Scientist: The target is crossover junction endodeoxyribonuclease RusA from Pseudoalteromonas.

Target sequence: MINLTLPYPPTVNHYWKSTVKRVAGNKGRVITRVSDEGKAFAEQVFWLVREQKAHKKLKADLKLVIHIYVPDRRRRDIDNLSKSLFDAMQKAGVYEDDTQIKDYRMIHSGIVKGGKVTLSIEEI

Starting minibinder: QSIAAQKASLDALFRRNMRLFRRAVARLLELRRLAAGGGEDEDGDEEAIASASPRIRRQLRRTTRIKARIKARLEPIQEKLEKLEELEQ

Colleague: Every structure here, and every verdict that binding rises, falls or holds, is computed rather than measured.

Scientist: Would F14A+L81Y outcompete the starting design for the target?

Colleague: No, it is predicted to lose badly. F14, in the binder's first helix, lies against the target's W47 and E51, while alanine reaches only W47. Y81, in the third helix, meets the target's F46, W47 and R50, but in a different binding pose. Either the lost bulk or the new ring could be responsible.

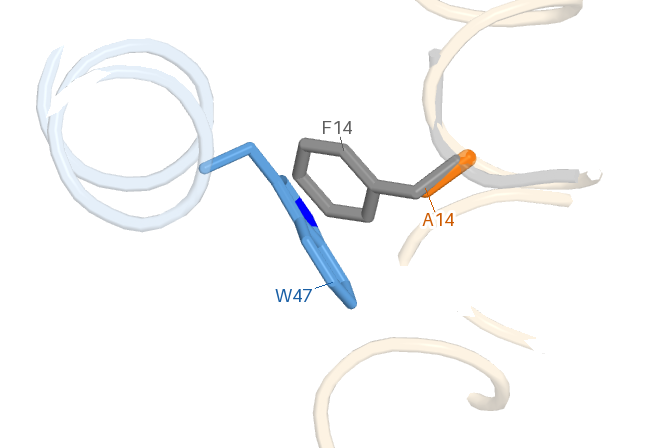
F14A by the target's W47, with the old binder laid onto the new pose; old side chains are gray, new ones orange and target residues blue. Dashes in these pictures mark polar contacts in a single prediction; the discussion ignores those that don't recur across predictions.

Scientist: In the model, does F14R+M18L+R32H+E46Y tighten or loosen the complex?

Colleague: It loosens it. L18 keeps methionine's contacts, but R14 leaves the target's W47, and H32 loses arginine's salt bridge to the target's D36. Y46 finds no steady partner. The pose shifts, and the binder's D11 also loses its bridge to the target's K53.

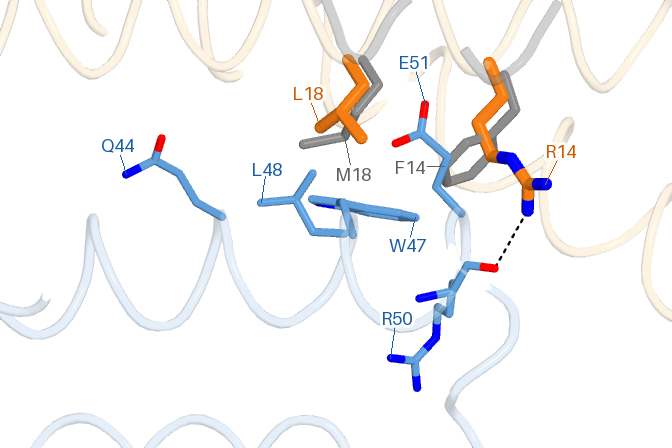
M18L and F14R near the target's Q44, W47, L48, R50 and E51.

Scientist: Which way, if any, would F14I+E40R+K71R+E82I move binding?

Colleague: Sharply downward, by prediction. I14 touches the target's W47 but not E51. R71, in the third helix, keeps lysine's salt bridge to the target's E43 but leaves W47. I82 meets the target's F46, and R40 grazes two target arginines. With the pose changed, no single cause stands out.

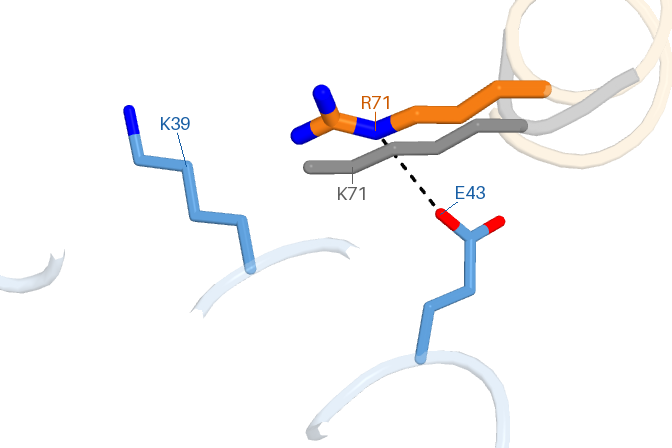
K71R near the target's K39 and E43, with the old binder laid onto the new pose.

Scientist: Would F21R+R32I+D41T+K71H beat the incumbent, our best design so far?

Colleague: No, it is expected to fall far behind, and it has no reliable pose. In the incumbent, F21 rests on the target's helical E43, Q44 and W47, while R32 and K71 form salt bridges. Removing that ring and both positive charges together may cost too much.

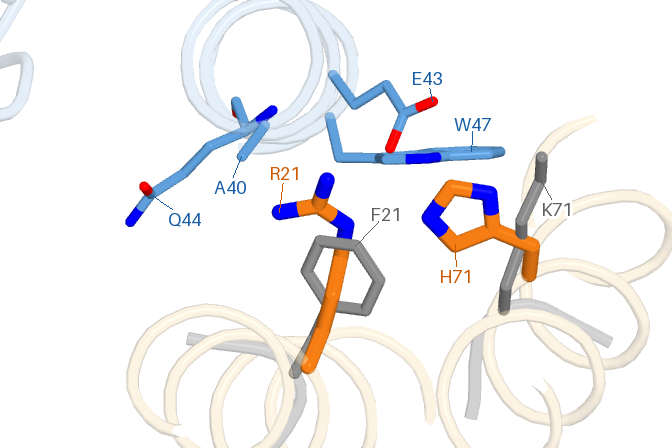
F21R and K71H by the target's A40, E43, Q44 and W47.

Scientist: Does F21Y+R22N tighten or loosen the modelled complex?

Colleague: It loosens it greatly, again leaving the placement uncertain. Tyrosine only adds a hydroxyl to the ring, whereas asparagine is uncharged and much shorter than R22, which leans on the target's L48. This trial cannot separate their effects.

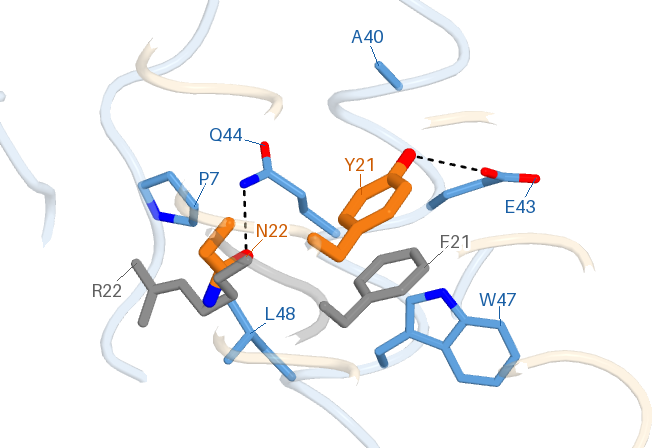
F21Y and R22N by the target's P7, A40, E43, Q44, W47 and L48.

Scientist: In what direction would D11W+R15K take binding?

Colleague: The prediction is steeply down. In the first helix, W11 touches the target's E51 and K53 but cannot replace aspartate's salt bridge to K53. K15 only brushes E51, where arginine sat against it. This end of the site may favor charge pairing and reach over bulk.

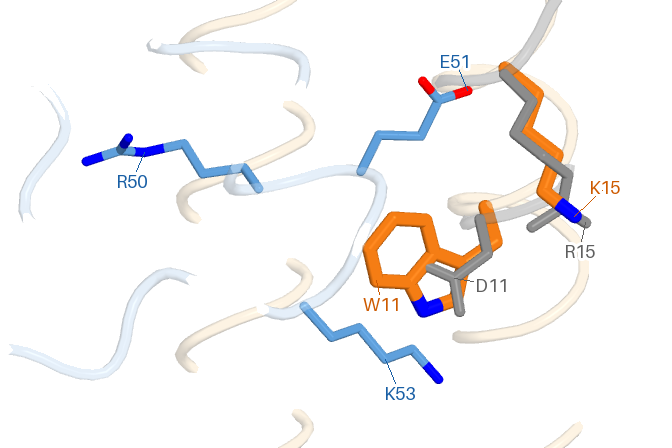
D11W and R15K near the target's R50, E51 and K53.

Scientist: Could F21L+E75R outcompete the incumbent?

Colleague: No, it would probably lose by a wide margin. The binder's F21 and E75 both lie against the target's W47, and their replacements hardly reach it. Despite some gains elsewhere, the D11 bridge goes, as do the contacts of R15 and M18 with the target's E51. Leucine may be too small to stand in for the ring.

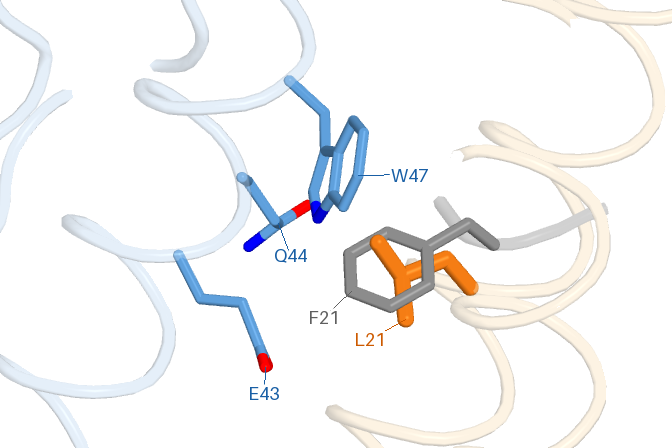
F21L by the target's E43, Q44 and W47.

Scientist: What does F14M+E42N do to the complex in the model?

Colleague: It tightens it, so this becomes the incumbent. M14 stays against the target's E51 but loses steady contact with W47. Position 42, in a binder loop, has no steady target contact before or after. Flexible methionine may fit more easily, or shedding a charge may help, but the contacts don't explain the gain.

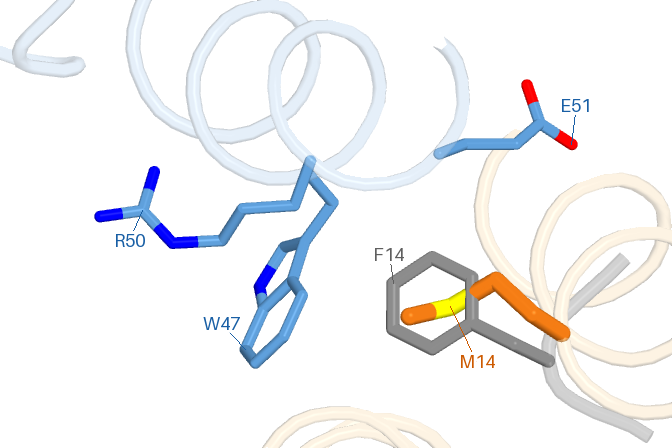
F14M near the target's W47, R50 and E51.

Scientist: Would D45G+E82D move binding up or down?

Colleague: Neither; predicted binding stays about level, and the incumbent remains. Loop position 45 stays clear of the target, and D82 merely skims the target's H55. M14 picks up the target's W47 and L29 its E37, with no evident benefit.

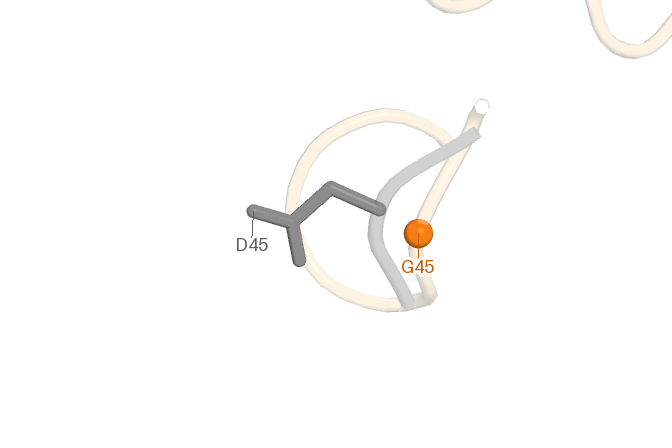
D45G, with no target residue close enough to be drawn.

Scientist: Would F21Y+R32E+E75F+Q78Y win against the incumbent?

Colleague: No, the prediction is a heavy loss. Y21 keeps the ring's contacts and adds a hydrogen bond to the target's E43, while F75 and Y78 keep their predecessors' partners. E32, however, gives up the salt bridge to the target's D36. Putting an acid where it could repel that aspartate is a plausible cause, though the new third-helix rings may contribute.

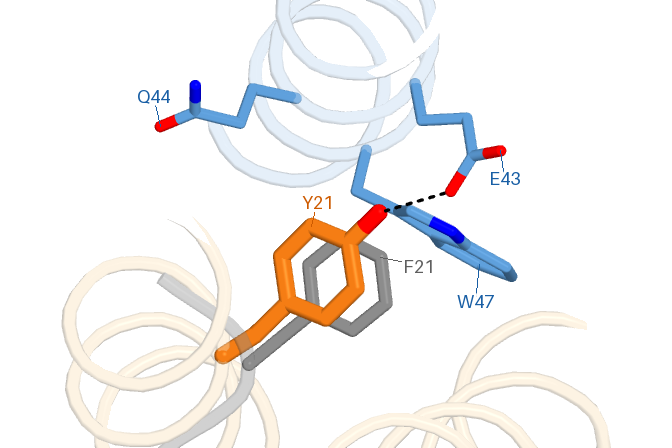
F21Y by the target's E43, Q44 and W47.

Scientist: Is the modelled complex tighter or looser with M14F+F21Y+I49P+E75K?

Colleague: Essentially unchanged, so the incumbent stays. F14 covers the target's W47, R50 and E51, Y21 again hydrogen-bonds to its E43, and the binder's R22 gains a bridge to E51. Against that, K75 only grazes W47 and the R32 bridge disappears. P49 has no steady contact. Gains and losses may cancel, and evidently neither Y21 nor losing that bridge is always ruinous.

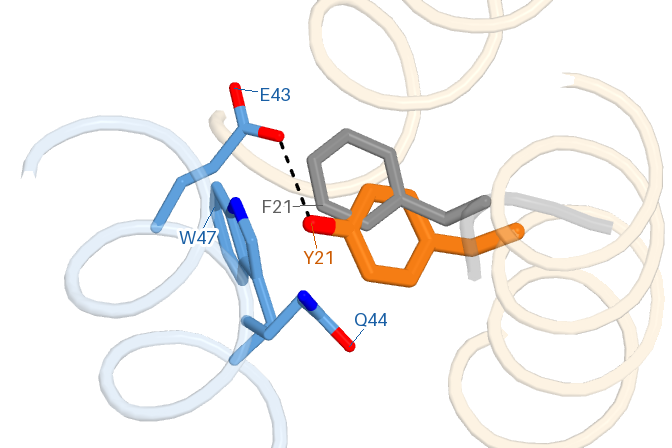
F21Y beside the target's E43, Q44 and W47.

Scientist: Where would M18V+V25S+A26N+G44E send binding?

Colleague: Upward, as computed, making this the new incumbent. V18 keeps methionine's contacts with the target's W47, L48 and E51. S25 and N26 in the first helix now hydrogen-bond to the target's Q44, as does R22; a glutamine amide can both donate and accept such bonds.

In the binder's loop, E44 forms a salt bridge with R33 on a target strand and a hydrogen bond to the backbone of the target's D36, although it sits near that residue's negative charge. The K71 bridge is lost. The new polar contacts probably outweigh this, but no mutation can be credited alone.

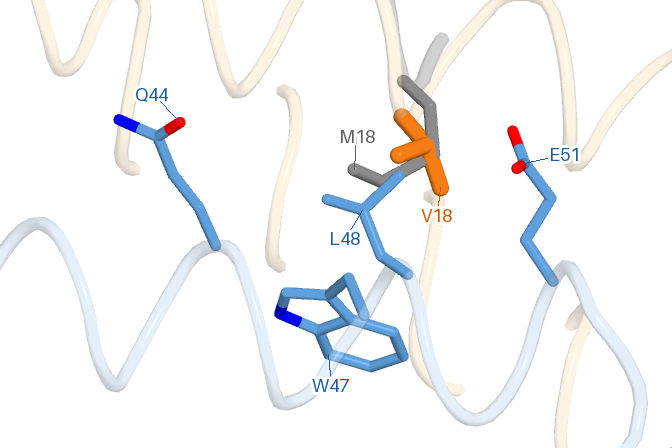
M18V by the target's Q44, W47, L48 and E51.

Scientist: Would R22Q+S25L+E40D+L74K outcompete this incumbent?

Colleague: No, it is predicted to be far weaker, with no dependable pose. R22 and S25 both bond to the target's Q44, and leucine's side chain cannot do that. K74 also puts a charge where leucine rested on the target's W47. Either disruption could matter, while position 40 had little contact to lose.

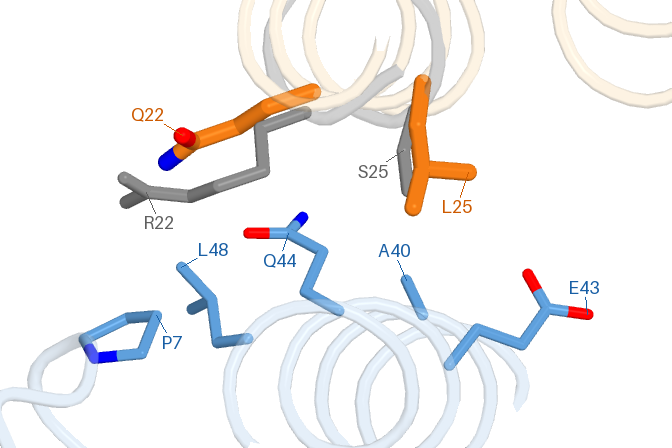
R22Q and S25L by the target's P7, A40, E43, Q44 and L48, with the variant laid onto the earlier design's pose.

Scientist: In the model, does M14K+S25Y+N26W+L81Q tighten or loosen things?

Colleague: It loosens the complex markedly and changes the pose. Y25 and W26 both lose their hydrogen bonds to the target's Q44, K14 keeps its W47 but not E51, and Q81 has no steady contact. Large rings seem poorly suited to the space around Q44, though they aren't tested alone.

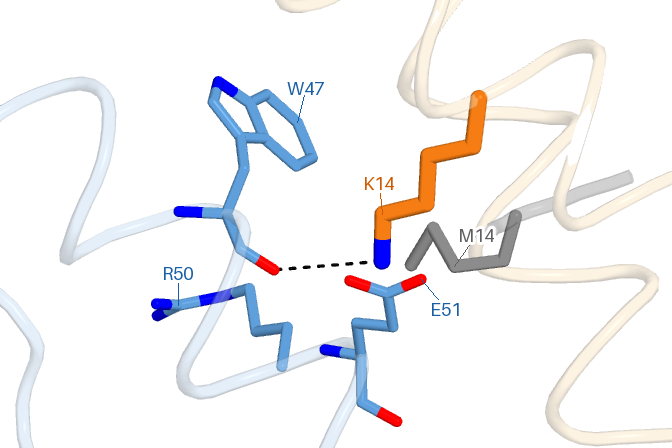
M14K near the target's W47, R50 and E51.

Scientist: Would S9T+E44D+I49V+K71Q shift binding in either direction?

Colleague: It is expected to hold roughly steady, so the incumbent is kept. D44 preserves glutamate's salt bridge and backbone bond, Q71 settles against the target's W47, and T9 and V49 make no lasting contact. The binder's D41 loses a bridge to the target's K17, while S25 gains a hydrogen bond to its E43, perhaps compensating.

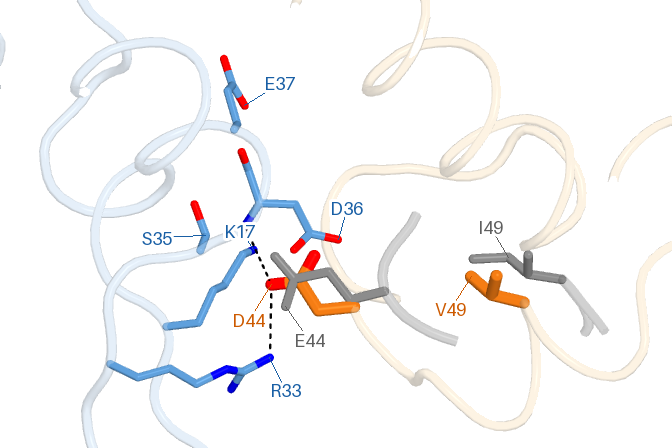
E44D and I49V, shown with the target's K17, R33, S35, D36 and E37.

Scientist: Would R33F+E44R outcompete the incumbent?

Colleague: Plausibly not; the predictions are evenly matched. Replacing the binder's R33 removes a salt bridge to the target's E37. R44 still touches the target's D36 but loses the backbone bond and the bridge to the target's R33. Relieving repulsion with D36 might offset this, or these outlying bridges may simply contribute little.

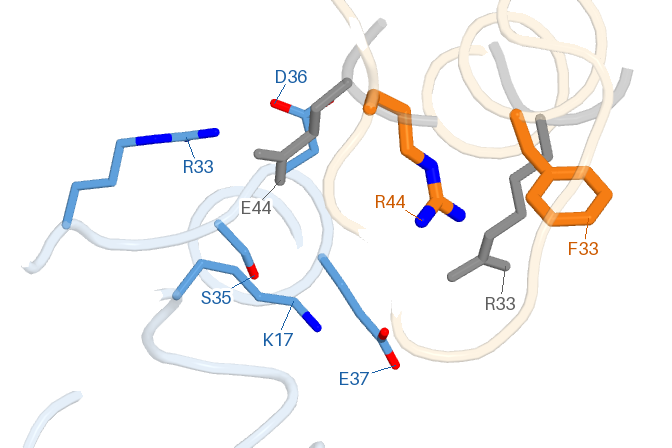
E44R and R33F near the target's K17, R33, S35, D36 and E37.

Scientist: Which design is best overall?

Colleague: The one carrying F14M+E42N and M18V+V25S+A26N+G44E. It is predicted to bind far better than the start, and its interface is modelled with confidence.

Final sequence: QSIAAQKASLDALMRRNVRLFRRASNRLLELRRLAAGGGEDNDEDEEAIASASPRIRRQLRRTTRIKARIKARLEPIQEKLEKLEELEQ

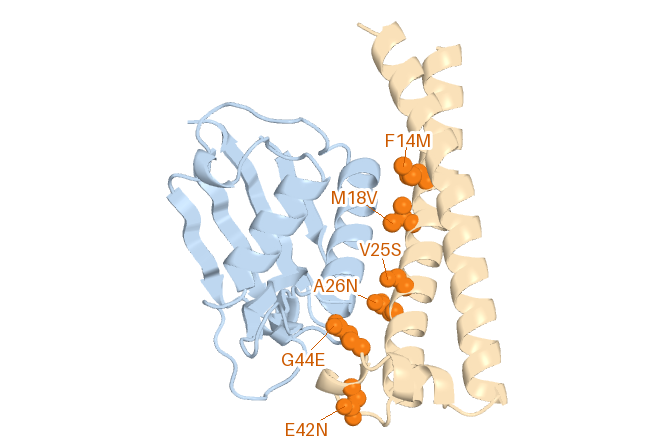
The final complex, with the target pale blue, the binder pale orange and side chains that differ from the start as orange spheres.

Scientist: So what does this target want from a binder?

Colleague: The predictions favor covering the target's helical W47, L48 and E51 with nonpolar side chains: methionine or phenylalanine at binder position 14, valine or methionine at 18, an aromatic ring at 21 and leucine at 74. Beside that patch, they favor hydrogen-bonding partners for the target's Q44, namely R22 and the small polar S25 and N26.

At the edges, the best design pairs its D11 with the target's K53, R32 with D36 and K67 with E43, and rests R15 on E51. Binder positions 33, 44 and 71 look more forgiving.

The predictions argue against bulk at 11, 25 or 26, shortening R22, losing the ring at 21, an acid at 32, a charge at 74, and alanine, isoleucine or a positive residue at 14. Each was tried only alongside other mutations, so these warnings remain inferences.